# A minibinder at a proline-bearing loop of a histidine kinase

A proline, its rigid ring flanked by backbone groups available for hydrogen bonding, marked the binding site on this signal transduction histidine kinase from Oxalobacteraceae. The sequence used may represent a single domain of the protein.

Target sequence: MRAWIIIAVLTSCVAHAAPAEKDAVALAEKGAQFVRAHGKAEMIARINSKDPEFNQGALYLAMRDMQGITIAHPTTALIGKNLLDVPDADGKLFRQEMVALANGVGHGWVDYKFRNPETGRVEAKRTYVLRVGDVALEAGIYKH

Starting minibinder: SAEIEKELKDLIEILKLDFGEEPIDELVAEGRREIKEKNGGKLNKSESDEELIEYFQAWPKRVAK

Structure prediction before any mutation:
């Protein structure tokens, strides 16, 4: 009984390990499949409403147009904003990199600093950018 | 006005996402103090908020380097 409880606690701790790069890619690809099946308007609605299918705490989808405007995000203040000239805490214009990837090869990784919604702190984040049609999906993980 | 209040609220929230809550809270307090001193405390809330928006619009360019 006690050994089973200890194993369950250890398994639970492992199961709560932070998302990895593969999880961000899987979420972005799931989002791209959703856009192809249901259109971008439905994906925008799901992202903006924090639908649990696409919002899992620190791992969530966002959407940007090909000009860099944030068109869907769980944080309402970002929606509709052109933030290309707003840097992260290290001075990096990371949104310009995201737009370049989307307009270039259509996918890739961007590393930057951003607030972690689970901790409330600005932390290192690695975001996978994936173009689908005329929009880009973004899914990021926080690095420790 | 309500539009100015919303614009300021959104800007502060965006800056907190990029730079952290505590540094931006400190900067807001400093900015309000400087605006009050510059204008002899004579601005109404809307005018003070509008000046604070301008204060923060210049700030991100300094960090971008």
């Amino acid at each position: 009984m006690r050994a089973w409880i200890i194993i369950a606690v250890l398994t639970s701790c492992v199961a709560h390990a932070a998302p990895a790069e593969k999880d961000a890619v899987a979420l972005a690809e799931k989002g791209a499949q959703f856009v192809r099946a249901h259109g971008k308007a439905e994906m925008i609605a799901r992202i903006n409403s924090k639908d649990p299918e696409f919002n899992q705490g620190a791992l969530y989808l966002a959407m940007r147009d090909m000009q860099g405007i944030t068109i869907a995000h769980p944080t309402t203040a970002l929606i509709g904003k052109n933030l290309l000239d707003v840097p992260d805490a290290d001075g990096k214009l990371f949104r310009q990199e995201m737009v370049a990837l989307a307009n270039g090869v259509g996918h890739g990784w961007v590393d930057y600093k951003f607030r972690n919604p689970e901790t409330g702190r600005v932390e290192a984040k690695r975001t996978y950018v994936l173009r689908v049609g005329d929009v880009a999906l973004e899914a990021g993980i926080y690095k420790h | 006005s309500a539009e100015i209040e919303k614009e300021l609220k959104d800007l502060i929230e965006i800056l907190k996402l990029d730079f952290g809550e505590e540094p931006i809270d400190e900067l807001v307090a400093e900015g309000r103090r400087e605006i009050k001193e510059k204008n002899g405390g004579k601005l109404n809330k809307s005018e003070s908020d509008e000046e604070l928006i301008e204060y923060f619009q210049a700030w991100p360019k300094r960090v971008a380097k």

All structures and all gains or losses in binding were computed, and none was checked by experiment.

The target's proline, P87, lay between the binder's F19 and V63. The binder's first helix ran across the target's T75, A77, L78 and L83 toward the strand bearing F114 and R115, and binder D10 formed a salt bridge with target K81. Site residues numbered 75 and above belong to the target, and all substitutions were in the 65-residue binder. Each candidate was made from, and compared with, the best design up to that point, called the parent.

## The first helix against the strand and loop

The first candidate combined L17Q and D18N and was a better predicted binder. L17 had rested against the target's T75, L78, F114 and R115; glutamine retained F114 and R115, including the main-chain hydrogen bond to R115. N18 gave up the aspartate's salt bridge with R95, kept its main-chain bond to A89 and gained a hydrogen bond to the backbone of P87. An amide can donate to a carbonyl where a carboxylate cannot, which may have helped, although neither substitution was tested alone. Both were carried forward.

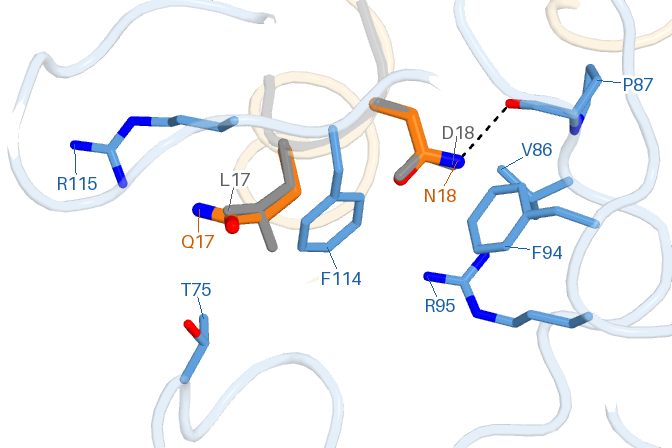
L17Q and D18N near the target's P87, R95, F114 and R115, with old side chains in gray, new ones in orange and target residues in blue. Throughout, dashed lines are the polar contacts of just the one model drawn; the text goes by what most predictions agree on, which may be fewer bonds.

With Q17H, the candidate ranked far worse. The glutamine had lain against F114 and R115, whereas the histidine variant yielded no reliable model of the complex. A rigid ring may fit poorly where a flexible chain had served, but there were no new contacts to examine. Q17 stayed.

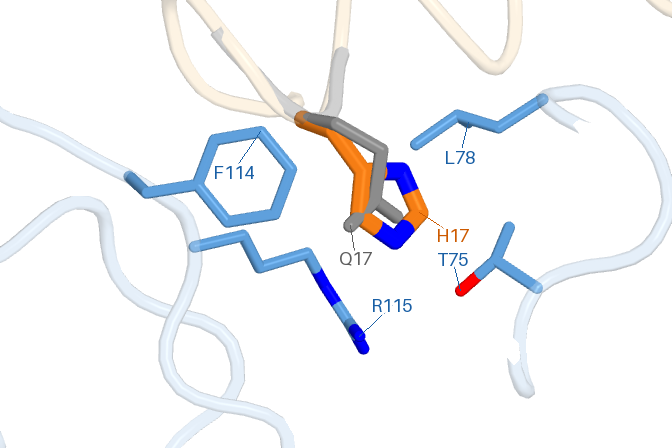
Q17H with the target's T75, L78, F114 and R115.

## The third helix and the body of the first

W59Y, in the third helix, left the ranking essentially unchanged and was not adopted. Neither aromatic side chain made lasting contact with the target, so the smaller ring had little to alter at the interface.

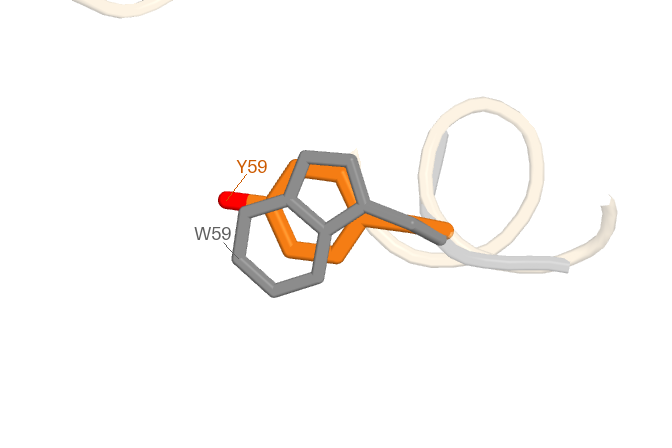
W59Y, with no target residue close enough to be drawn.

E13P made a far poorer predicted binder. E13 had leaned on the target's A77 from within the first helix, and with proline no dependable pose emerged. Proline lacks the backbone NH that sustains a helix, so it probably disturbed the segment presenting I14, Q17 and N18. The parent was retained.

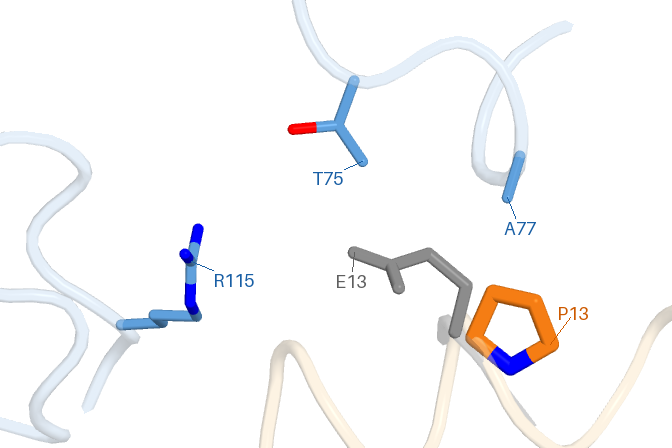
E13P beside the target's T75, A77 and R115.

The candidate bearing F56L ranked far better and became the parent. Neither phenylalanine nor leucine at this third-helix position touched the target consistently. The new contacts appeared at the binder's C-terminus, where K65 settled against D90 and hydrogen-bonded to the backbones of D90 and G91. The smaller side chain may have let the third helix sit differently, bringing its tail to the target loop.

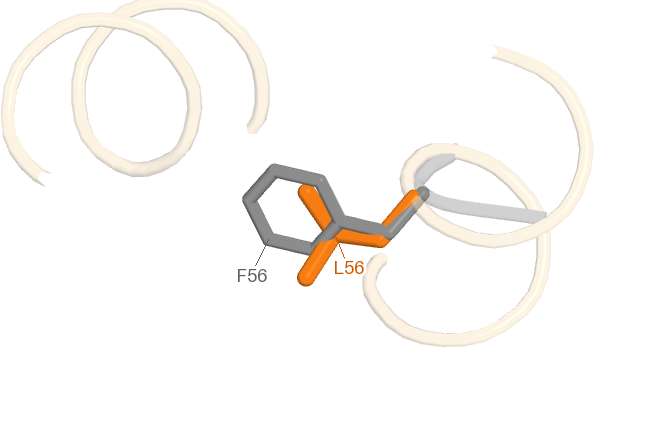
F56L, with no target residue within drawing range.

## The outer contacts of the first helix

Together, E13Q and F19R were expected to hurt binding severely, and both were discarded. Q13 still met A77, as the glutamate had. The phenyl ring of F19 had covered P87, D88 and A89, but arginine reached only A89. Binder I14 also lost A77, A64 lost P87, and K65 lost its bond to the D90 backbone. Removing a flat ring from the proline seemed the likelier cause, though the pair was not separated.

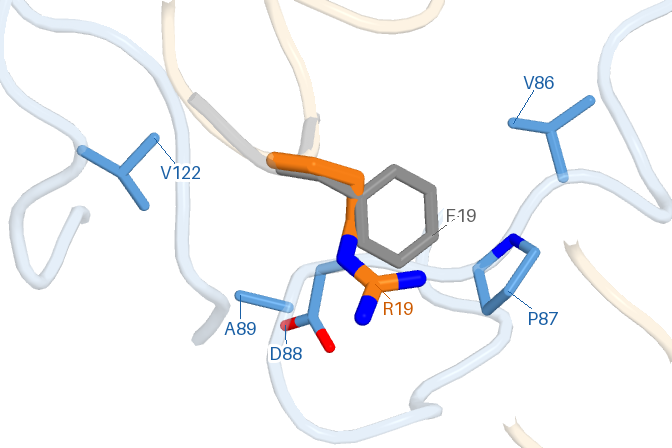
F19R with the target's V86, P87, D88, A89 and V122.

K16R made no appreciable difference to the ranking. Lysine and arginine alike only grazed the target's R115 and V122, and the positive charge was conserved. K16 remained.

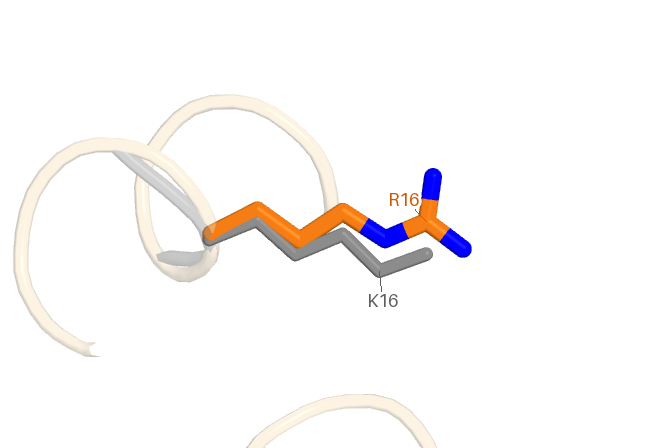
K16R, shown without target residues because none was close enough.

The charge reversal E13K also ranked level with the parent and was not kept. Lysine preserved the contact with A77 and added one with T75. The sign of the charge at this position apparently mattered little.

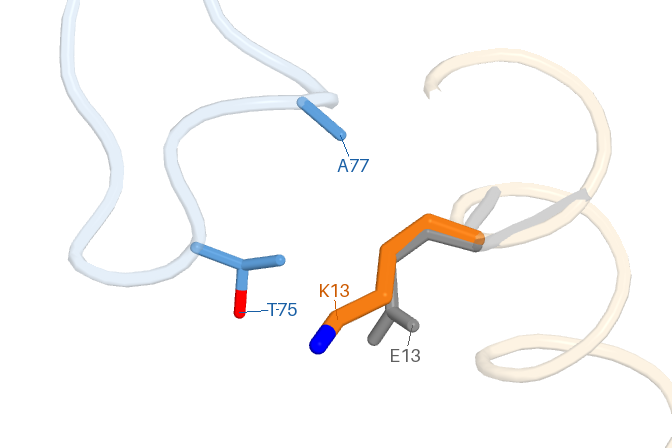
E13K next to the target's T75 and A77.

## The third helix and its surroundings

P60A produced a better predicted binder and was carried forward. Both residues merely brushed P87, but binder V63 now packed against that proline, while K65 ceased to rest on D90. Alanine restores a backbone NH and favors helix formation, so a more regular third helix may have positioned V63 better.

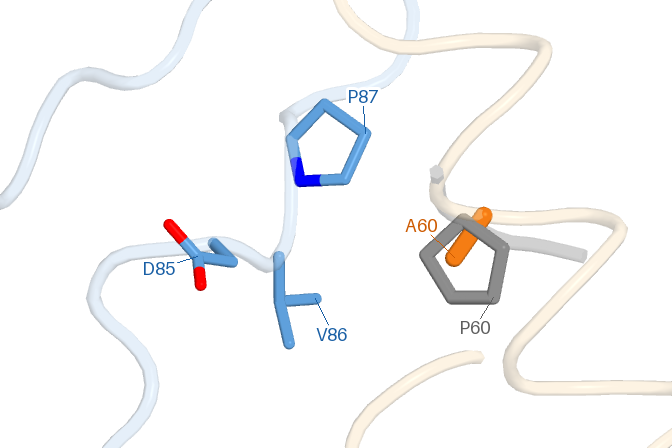
P60A near the target's D85, V86 and P87.

The pairing of N44T with W59F ranked about the same as the parent, and neither was retained. Position 44 lay in a binder loop and position 59 in the third helix, both without persistent target contact before or after.

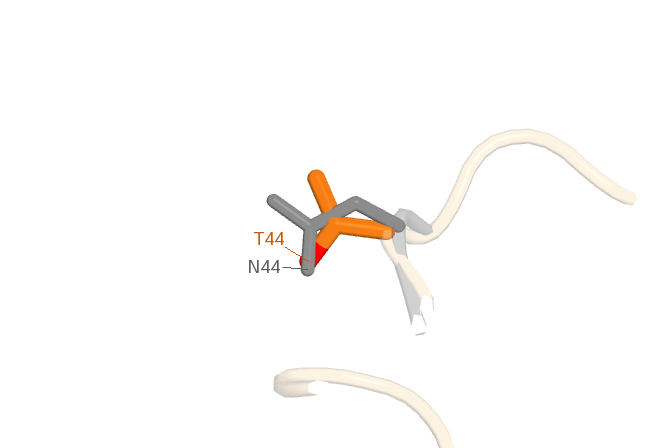
N44T, with no target residue near enough to appear.

K61R was expected neither to help nor to hurt. It exchanged one cationic side chain for another at a third-helix position where neither engaged the target steadily, and the parent stood.

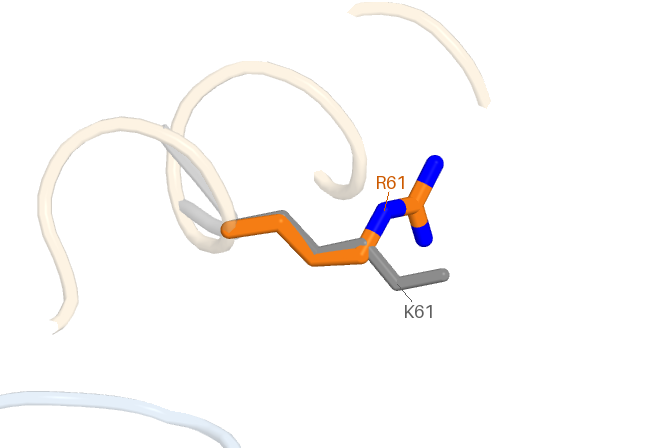
K61R, with no target residue in drawing range.

## The strand contact and the binder's tail

Q17F ranked far worse and was rejected. In this parent Q17 touched T75, F114 and R115 and made the main-chain bond to R115. Phenylalanine did all the same things, so the contacts did not account for the decline. Taken with Q17H, the result suggested that this position accommodated rings poorly.

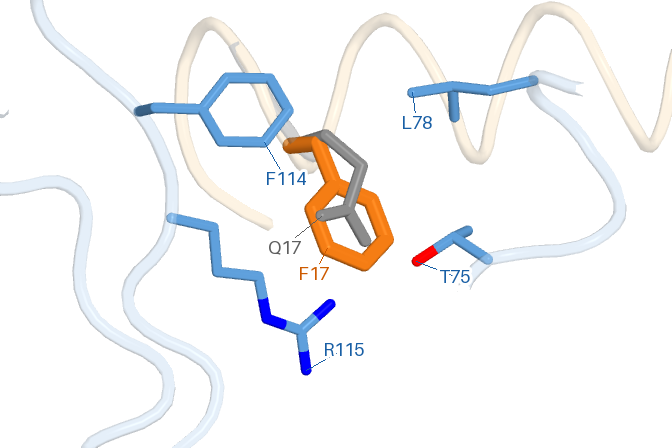
Q17F among the target's T75, L78, F114 and R115.

At the C-terminus, K65H had no clear effect on predicted binding. Lysine had lain against G91 and shared a main-chain hydrogen bond with it, whereas histidine held no steady contact. That attachment therefore seemed dispensable, which also cautioned against crediting K65 alone for the gain from F56L. The lysine was kept.

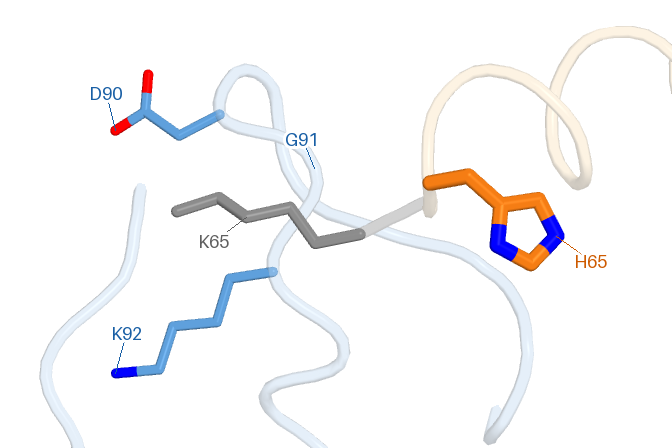
K65H beside the target's D90, G91 and K92.

The K65V candidate likewise ranked alongside the parent and did not replace it. Valine preserved both the packing and the hydrogen bond with G91. A bond between backbones needs no particular side chain, and the lysine's charge appeared to add little.

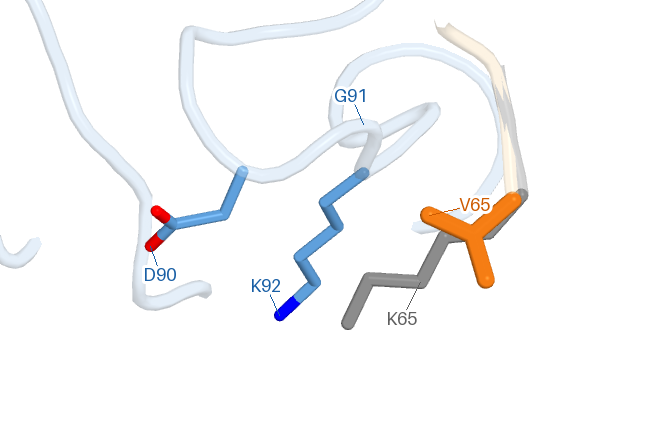
K65V with the target's D90, G91 and K92.

## The end of the first helix and the A77 edge

F19H with E34K gave a comparable predicted binder, and the parent was retained. Histidine covered P87, D88 and A89 as phenylalanine had, and hydrogen-bonded to the P87 backbone. Binder N18 lost its own bond to that backbone while gaining contact with F94, and V63 slipped off P87. Position 34, in the second helix, stayed clear of the interface. A compact, flat ring of either kind seemed able to serve at 19.

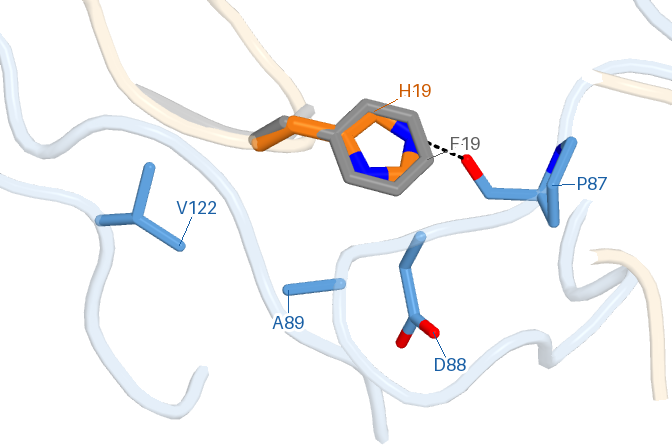
F19H against the target's P87, D88, A89 and V122.

Combining N18Q and F19Y gave a far poorer predicted binder. The longer Q18 kept the bond to P87 and the contact with F114 and reached V86, but lost the main-chain bond to A89. Tyrosine touched only A89, leaving P87 and D88. Binder V63, A64 and K65 lost links to P87, L93 and G91, respectively, although E13 gained T75 and a salt bridge with R115. The extra length may have displaced the binder from the loop, but neither substitution could be blamed alone. Both were dropped.

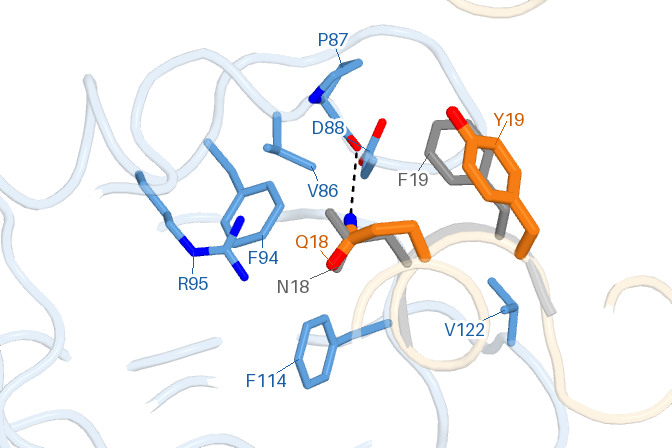
N18Q and F19Y with the target's V86, P87, D88, F94, R95 and F114.

E13S left the ranking much as it was and was not adopted. The short serine scarcely reached T75 and A77, whereas glutamate had packed on A77. Since lysine had also been tolerated, the E13P result probably reflected backbone disruption more than the loss of glutamate.

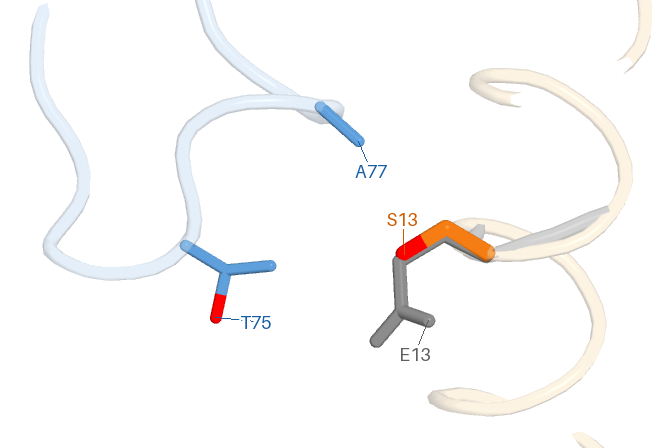
E13S near the target's T75 and A77.

## The tail between P87 and L93

A64H was expected to hurt binding greatly, and A64 stayed. The alanine, just beyond the third helix, had nestled against the target's P87 and L93. Histidine kept both contacts and added a hydrogen bond to the G91 backbone, while K65 lost its hold on G91. A similar loss had been harmless in K65H, so crowding by the ring was a more plausible explanation.

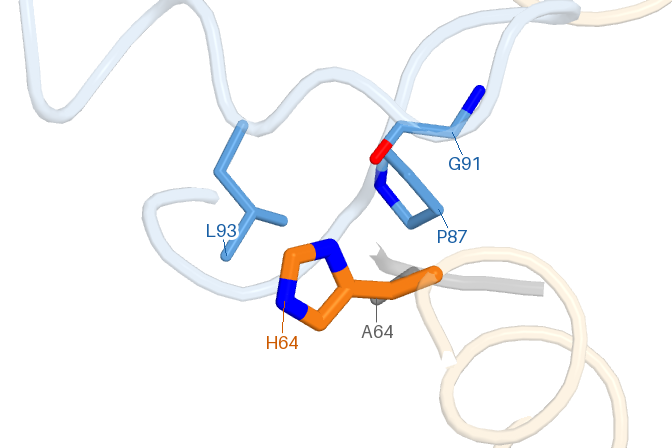
A64H with the target's P87, G91 and L93.

With A64Y, the candidate again ranked far worse and was set aside. Tyrosine touched P87 but not L93, and the effects spread to the first helix: I14 lost A77, Q17 lost T75, and N18 lost its main-chain bond to A89. New contacts from binder E13 to T75, and a salt bridge from binder E21 to R115, did not compensate. The bulky ring probably pushed the binder into a different seating.

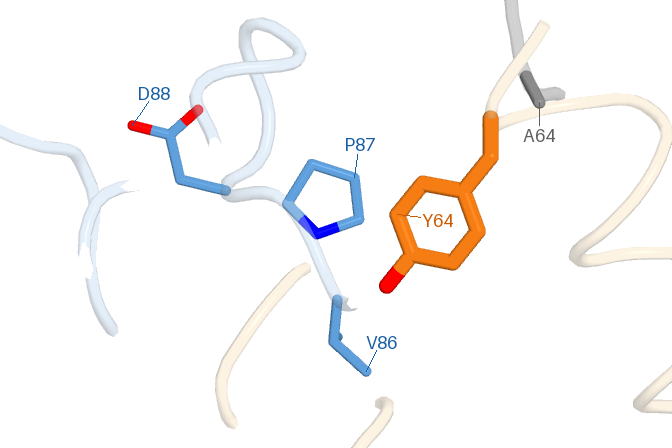
A64Y near the target's V86, P87 and D88, with the old binder laid onto the new pose.

## What the site asked of a binder

The best design carried L17Q, D18N, F56L and P60A. It ranked far better than the starting design, and its interface was predicted with confidence.

Final sequence: SAEIEKELKDLIEILKQNFGEEPIDELVAEGRREIKEKNGGKLNKSESDEELIEYLQAWAKRVAK

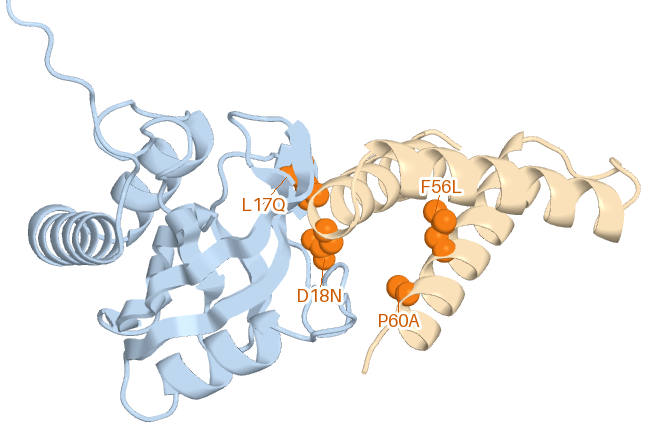
The whole final complex, with the target in pale blue, the binder in pale orange and side chains that differ from the start as orange spheres.

The predictions favored a binder that surrounded the target's P87: a compact ring, phenylalanine or histidine, at 19, valine at 63, and a small alanine at 64 that also reached L93. They favored a flexible, non-aromatic residue at 17 against F114 and R115, and asparagine at 18 bonding to the loop backbone, although the benefits of those two amides were never separated. Hydrophobic I14 on A77, L78 and L83, and acidic D10 opposite K81, completed the modelled interface but were never varied. Behind the contact surface, leucine at 56 and alanine at 60 were preferred, probably for how they placed the third helix.

Positions 13 and 65 tolerated varied side chains, and the changes tried at 16, 34, 44, 59 and 61 made little difference. The predictions argued against proline at 13 or 60, rings at 17 or 64, and, less certainly because they came in paired substitutions, glutamine at 18 and arginine or tyrosine at 19. Overall, they favored close fit to the target loop over added bulk or extra salt bridges.